# Fitting a helical minibinder to the toxin YafO

A charged protein surface poses an awkward problem. Water already suits its polar groups, so a binder that covers them has to offer something in return. This site on YafO, a toxin from a type II toxin-antitoxin system in Enterobacterales, mixes acidic side chains with histidines, aromatic rings and exposed loop backbone. An 83-residue minibinder has to accommodate them all on one small frame.

The target sequence is: MFLSEYSGKVIPTGEFKTDDFLISLKDAFKQHWRHGHHPDLGKDTLFERPDEVLGFHLRKVHVNIGEYASYSYSCTEQCWDEWSYGLIDEQGNYRPKPTSNAYLIYAVNEIRDAALLAYWDPPAHTKANAKVWMDSVLNFTKLFHERTNTAPLSRNVYPWDYSYKSKKPA

The starting binder is: MSGLERMQERRRSLAPVREIWDRYDAVYERYGQSLLEEDFEAYLAELDKLTAEYAPLGDPKVENLLRNIRIMVIRAYKARLAQ

The predicted pose of the binder on its target:
């Protein structure tokens, strides 16, 4: 007996419902959440600092806003352009994941729902090292779990693991 | 230039790639979550039509993208059946 796959909701919060740019990011994130790839969304990682994030599944994904740097290939226009052609190159190798100084921040619960918490314009890397910015997204993370009465997804679970992504309804 | 205007400009400059992803999402909305074998066969047929449509570009990167999408779809379907 087979049922439709539940891949988790994408829950827009605050300005993600009303601001045209943030709505555009939400739409891009839906593809990213579904497939693990979108041309405008690059490297996606768990926050590791401060220690309080270790109680949650709080992630950032890098956003291509057309601003590039040259100090690493991952932050170049070329890396982003190549990335838009998919995860695997013509030789069967995984493409380098591109980076930027702009982050889309989100939290994941135990049923793989993703709450979009914030978008950080440059300099996002600096903001990620600042207490006030991290406290803000941690507070929104706690509210998400309280309002949904759900636990965070285990930090050991990769959200695009097919065995987890393809949950059957009870 | 606003973030939205920059993203729109980038989308225009990547037109074939962005178009392919948007059209793939449309096919996914119709067929992508069904476990019925006939819907999966229709899904692959739609992807094959999309591949044929872009084949005249002769662009190996576009061909690779469409191949990656097809592999991803097959792997996801098989994983859903195994659960």
């Amino acid at each position: 007996m087979f049922l439709s796959e539940y891949s988790g909701k994408v829950i827009p919060t605050g300005e993600f419902k009303t601001d045209d740019f943030l709505i555009s990011l939400k739409d891009a994130f839906k593809q990213h959440w579904r497939h693990g790839h979108h041309p405008d969304l690059g490297k996606d990682t768990l926050f590791e600092r401060p220690d309080e994030v270790l109680g949650f599944h709080l992630r950032k994904v890098h956003v291509n806003i057309g601003e590039y740097a040259s100090y690493s290939y991952s932050c170049t226009e070329q890396c982003w352009d190549e990335w838009s052609y998919g995860l695997i190159d013509e030789q069967g190798n995984y493409r380098p994941k591109p980076t930027s100084n702009a982050y889309l921040i989100y939290a994941v619960n135990e049923i793989r729902d993703a709450a979009l918490l914030a978008y950080w314009d440059p300099p996002a890397h600096t903001k990620a090292n600042a207490k006030v910015w991290m406290d803000s997204v941690l507070n929104f993370t706690k509210l998400f779990h309280e309002r949904t009465n759900t636990a965070p997804l285990s930090r050991n679970v990769y959200p695009w693991d097919y065995s987890y992504k393809s949950k059957k309804p009870a | 230039m606003s973030g939205l205007e920059r993203m729109q400009e980038r989308r225009r400059s990547l037109a074939p790639v962005r178009e392919i992803w948007d059209r793939y999402d449309a096919v996914y909305e119709r067929y992508g979550q069904s476990l019925l074998e006939e819907d999966f066969e229709a899904y692959l047929a739609e992807l094959d039509k999309l591949t044929a449509e872009y084949a005249p570009l002769g662009d190996p990167k576009v061909e690779n993208l469409l191949r990656n999408i097809r592999i991803m779809v097959i792997r996801a379907y098989k994983a859903r059946l195994a659960q």

The binder meets the target through helix 1, helix 3 and loop residues. Each step makes one substitution in the working design, meaning the best variant up to that point. Every structure and outcome described here is a computational prediction, with no measurement behind it.

## Helix 1 and the surface around target D40

Step 1 makes R10→K in helix 1, and the ranking is essentially unchanged. The arginine lies against target N64 and hydrogen-bonds to target Y68, while the lysine forms salt bridges with target E77 and D81. Binder R18 also loses its hydrogen bond to target H38. It looks like an even trade of polar interactions, and R10 stays.

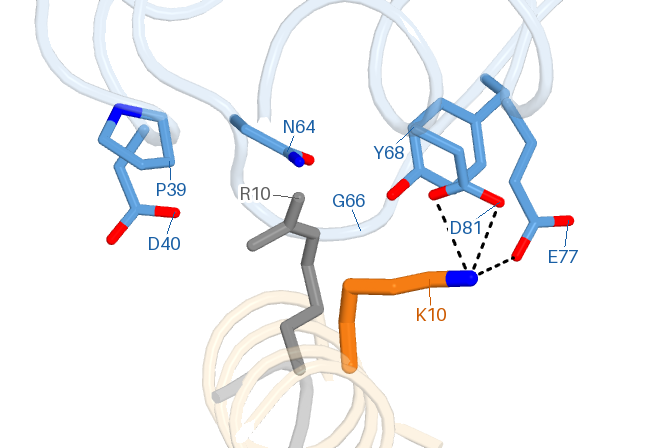
R10→K with target N64, Y68, E77 and D81, showing the old side chain in gray, the new one in orange and target residues in blue. Only one of the repeated predictions is pictured each time, with dashes for its possible hydrogen bonds; the text goes by what most predictions agree on, which may be fewer bonds.

Step 2 tries R18→Y further along the helix, and predicted affinity rises sharply. The arginine offers a salt bridge to target D40 and a hydrogen bond to target H38. The tyrosine rests against target P39 and D40 and hydrogen-bonds to the aspartate. A plausible reading is that the ring covers the loop while the tyrosine still gives the acid a polar partner.

Elsewhere, binder Q33 and N64 gain hydrogen bonds to the backbone of target E5 and Y85, respectively, while binder R10 loses its bond to target Y68. Y18 joins the working design.

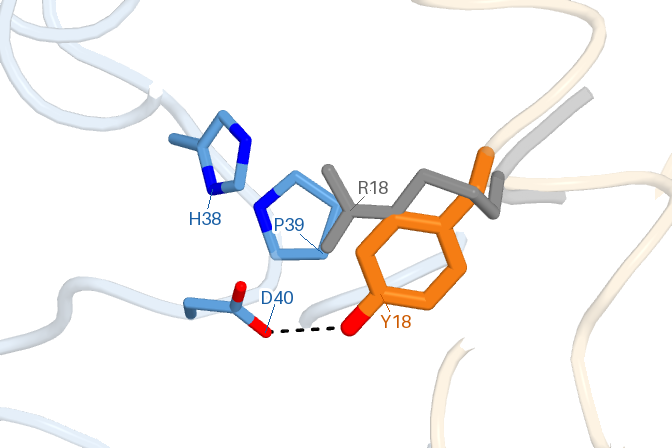
R18→Y beside target H38, P39 and D40.

## The flanks at target H35 and Y162

In step 3, Y28→H in helix 1 is neither superior nor inferior by the score. Tyrosine spans target R34 and H35, whereas the smaller histidine keeps only R34. Binder E29 loses its salt bridge to that arginine, and binder M7 draws away from target L25 and D40. The model tolerates these losses, but with no gain, Y28 is retained.

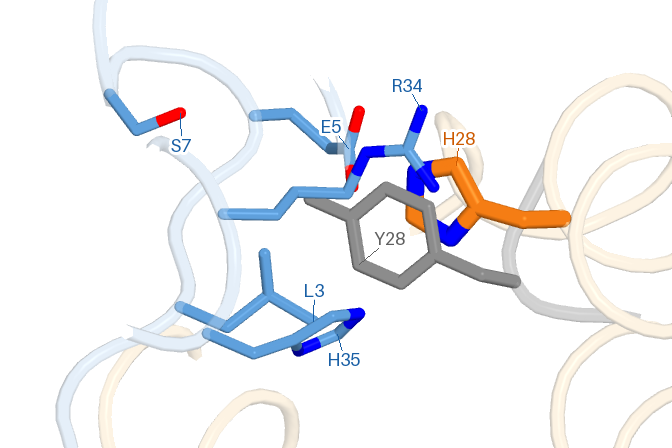
Y28→H near target R34 and H35.

Step 4 puts A76→V into helix 3, and predicted affinity holds about level. Alanine already touches target Y162, and valine reaches target Y6 as well. Binder Q33 meanwhile loses its hydrogen bond to the backbone of target E5, which may offset the added nonpolar contact. The working design keeps A76.

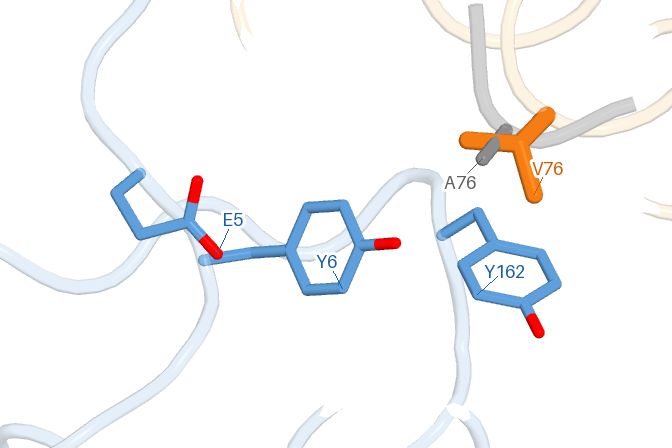
A76→V with target E5, Y6 and Y162.

## The middle of helix 1 and its acidic neighbours

Step 5 introduces S13→R in helix 1, and the variant ranks better. The short serine has no lasting partner on the target, but arginine forms salt bridges with target E77 and D81. These acids lie about one helical turn apart, a spacing that should suit a long side chain with a broad, positive tip. Binder L35 also picks up contact with target E5. R13 is carried forward.

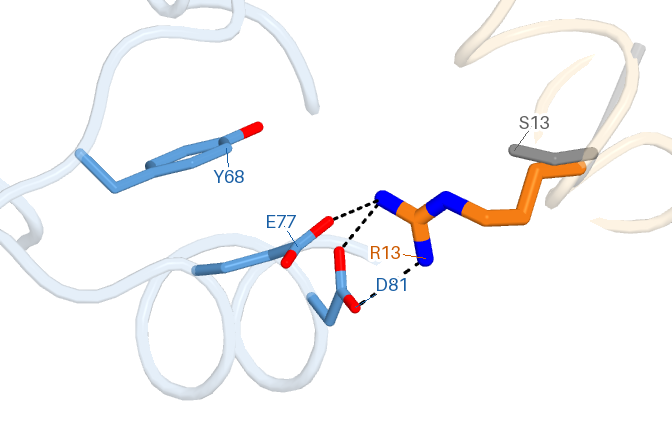
S13→R with target Y68, E77 and D81.

Step 6, Y18→N, is predicted to impair binding. Asparagine only grazes target P39 and gives up both the tyrosine's close fit against target D40 and its hydrogen bond there. This suggests that a polar group is of little use here without the size and shape to meet the loop. Y18 remains.

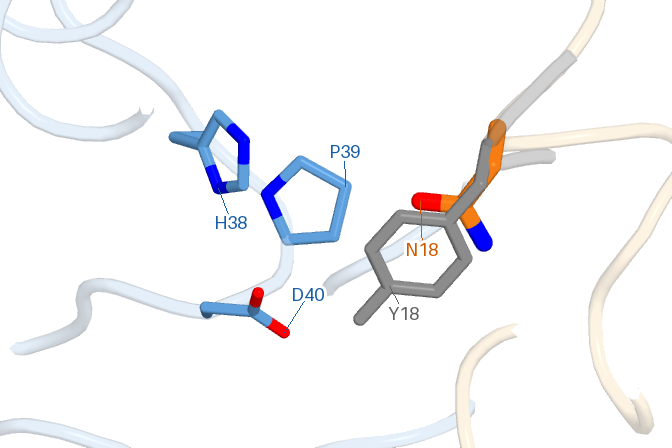
Y18→N next to target H38, P39 and D40.

## The target's stretch from D81 to E90

With N64→Y in binder helix 3, step 7 yields a design that is more likely to bind, by the model. The asparagine hydrogen-bonds to the backbone of target Y85 and I88 and touches target E90. Tyrosine keeps only the E90 contact, so the local picture does not explain the gain.

Further away, binder W21 meets target G86, binder D22 hydrogen-bonds to target Q31, and binder D25 does the same with target H35, although binder L35 and M72 lose contact with target E5 and H35, respectively. The benefit may come from a small shift in how the whole binder sits. Y64 enters the working design.

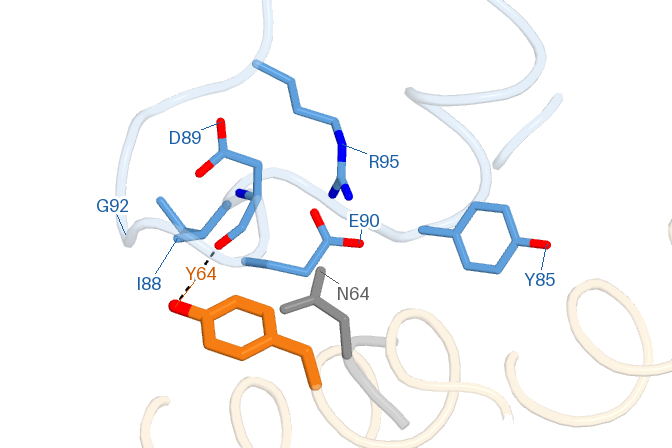
Binder substitution N64→Y with target Y85, I88 and E90.

Step 8 makes L14→T in helix 1, and predicted affinity falls steeply. Leucine leans on target D81, while the shorter threonine finds no consistent contact. The salt bridges from binder R13 to target D81 and from binder K61 to target E82 also disappear. The leucine may act as a spacer that supports the charged pairs around it, and it is kept.

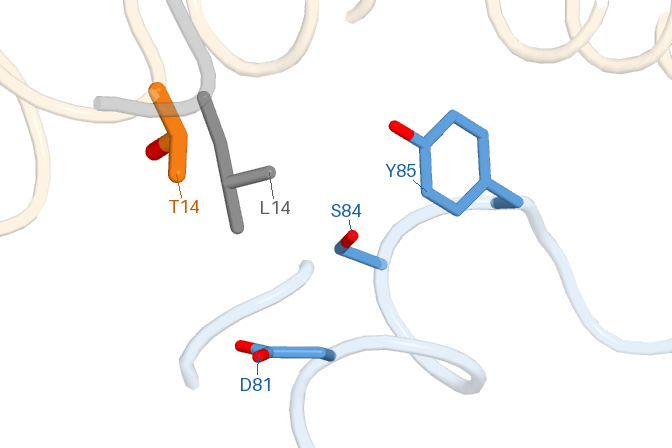
L14→T facing target D81, S84 and Y85.

## The target's N-terminal loop and Y162

Step 9 places L36→K in the loop after helix 1, with no real change in rank. Neither side chain engages the target in a sustained way. The backbone hydrogen bonds joining binder Q33 to target E5 and binder L35 to target L3 drop out, apparently at little cost. L36 stays in place.

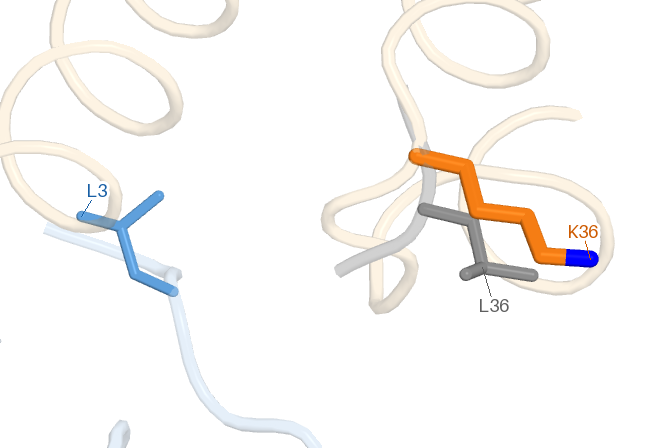
L36→K shown with target L3.

Step 10 returns to helix 3 with A76→I, which is inferior by the score. Like alanine, isoleucine touches target Y162. The binder loses the backbone bonds from its Q33 and L35, along with contact between L35 and target F2. Since valine is tolerated in an earlier background, isoleucine may exceed the room available. The backbone bonds alone are an unlikely cause, because step 9 loses them without penalty. A76 is retained.

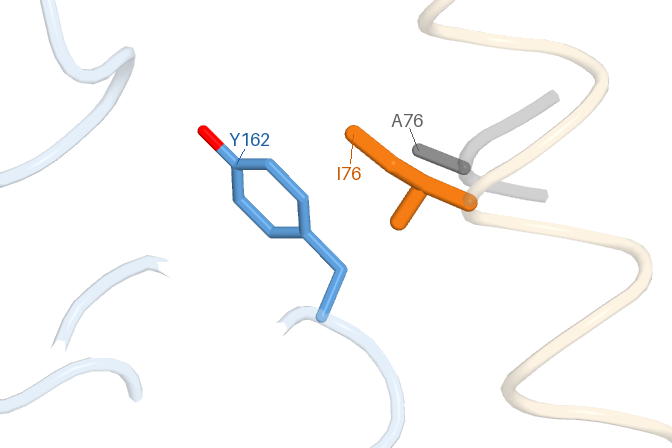
A76→I beside target Y162.

## Helix 1 opposite target E67 and D81

Step 11 tests R6→L near the start of helix 1, and the design ranks worse. Arginine touches target G66 and forms a salt bridge with target E67. Leucine lies against target I65 and G66 but cannot pair with the acid, and the distant bridge from binder R80 to target E5 also goes. The added nonpolar contact seems a poor exchange for charge pairing, so R6 stays.

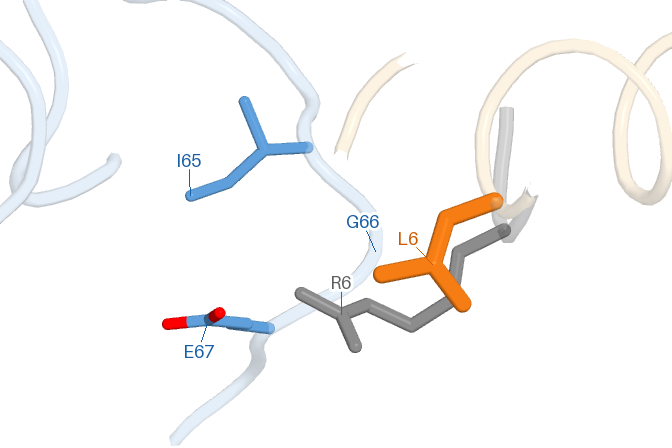
R6→L with target I65, G66 and E67.

In step 12, L14→I leaves the design less likely to bind, by the model. Isoleucine gives up the leucine's contact with target D81 and merely brushes target S84 and Y85. The bridge from binder K61 to target E82 is lost again. Both isoleucine and threonine branch next to the backbone, whereas leucine branches further out, so shape probably matters here. Keeping the nonpolar bulk may be why isoleucine suffers less than threonine. L14 remains.

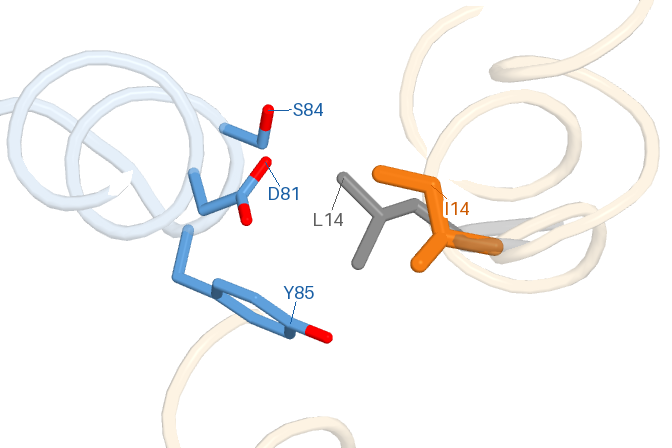
L14→I near target D81, S84 and Y85.

## Beside target E5 and Y85

Step 13 makes Q33→R in the binder loop, and predicted affinity hardly moves. Both residues lie against target E5 and share a backbone-to-backbone hydrogen bond with it. Arginine swaps the glutamine's side-chain bond to the E5 backbone for one to target S7, while bringing its positive charge close to target R34. These effects may roughly cancel, and Q33 is kept.

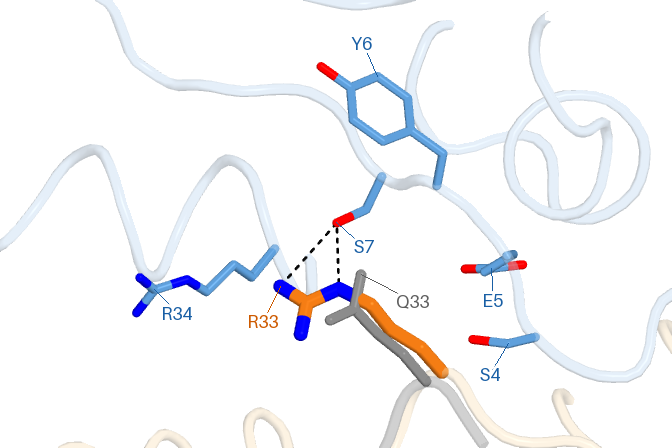
Q33→R among target E5, S7 and R34.

V62→L in helix 3, step 14, comes out about even by the score. Leucine turns the valine's glancing touch on target Y85 into a fuller contact. Binder Y24 gains a hydrogen bond to target H35, but binder N68 parts from target I88. With no net benefit, the working design keeps V62.

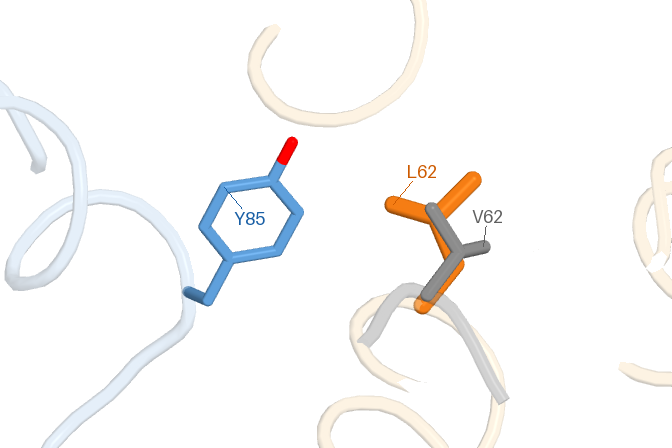
V62→L alongside target Y85.

## Helix 1 along target Q31 to D40

Step 15 reverses a charge in helix 1 with D22→K, and predicted affinity falls. Aspartate hydrogen-bonds to target Q31, whereas lysine finds no regular partner. A short carboxylate can accept a hydrogen bond from the glutamine amide, which lysine's charged tip cannot do, and this probably accounts for the loss. D22 stays.

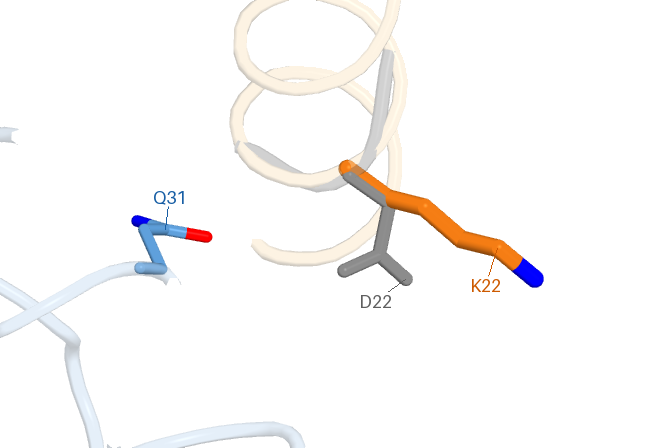
D22→K opposite target Q31.

Step 16 brings R11→N to the same helix and is predicted to impair binding. The arginine's salt bridge to target D40 vanishes, and the shorter, neutral asparagine puts nothing in its place. Binder D22 also loses its bond to target Q31, and the binder loop sheds contacts with target F2 and E5. Reach and positive charge both appear useful here, and R11 is retained.

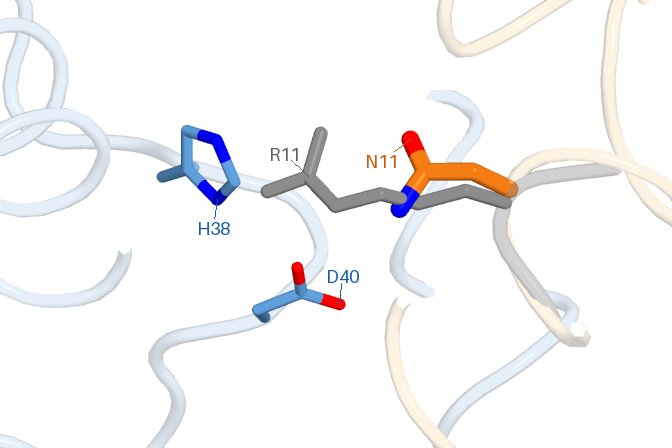
R11→N with target H38 and D40.

Step 17 tries Y18→I, which ranks far worse. Isoleucine still rests on target P39 but loses both the contact and the hydrogen bond with target D40. Binder D22 and N68 also let go of target Q31 and I88, respectively. Arginine and asparagine offer polarity at this position, and isoleucine offers nonpolar surface, yet all trail tyrosine. The likely lesson is that this loop prefers a flat ring and a hydrogen-bonding group together. Y18 stays.

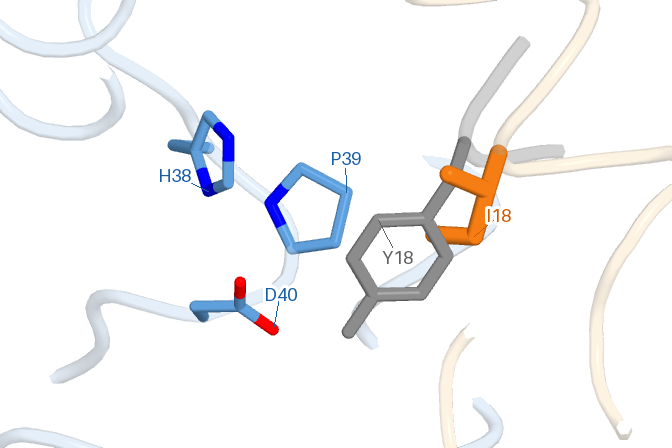
Y18→I against target H38, P39 and D40.

## What YafO wants from a binder

The best design overall is the one from step 7, which combines S13→R, R18→Y and N64→Y. It ranks far better than the start, and its interface is predicted with confidence.

Its sequence is: MSGLERMQERRRRLAPVYEIWDRYDAVYERYGQSLLEEDFEAYLAELDKLTAEYAPLGDPKVEYLLRNIRIMVIRAYKARLAQ

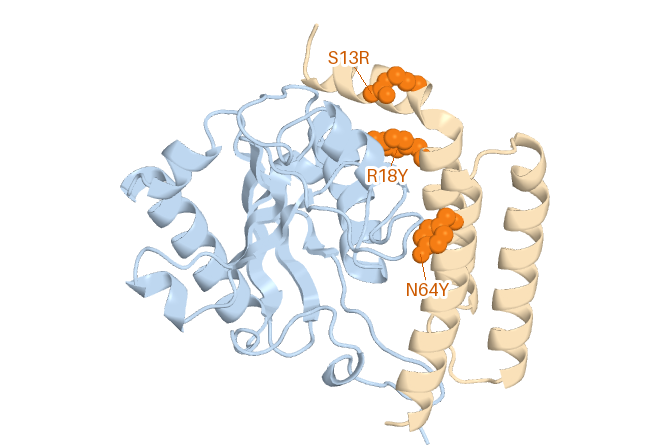
The whole final complex, with the target in pale blue, the binder in pale orange and the side chains that differ from the start as orange spheres.

The predictions favor a helix 1 that meets the target's acids with long, positive side chains: binder R6 for target E67, binder R11 for target D40, and binder R13 for target E77 and D81. Among these charges sit the most sensitive positions tested. Binder position 18 does best with a tyrosine that covers target P39 and bonds to target D40, and position 14 with a leucine against target D81. The model also prefers aspartate to lysine at binder position 22, and tyrosine to asparagine at 64, though the reason for the latter is less clear.

Binder M7, V17, W21 and L65 supply further nonpolar contact, and binder D25, K61 and R80 add salt bridges. None is substituted, so their importance is inferred from the modelled structure alone.

The predictions argue against removing the charge at binder positions 6 and 11, branching next to the backbone at 14, replacing the ring at 18, or enlarging 76 to isoleucine. Binder positions 10, 28, 33, 36 and 62 tolerate the substitutions tried without gaining from them. Overall, the model favors matching charges along helix 1, with closely fitted side chains between them.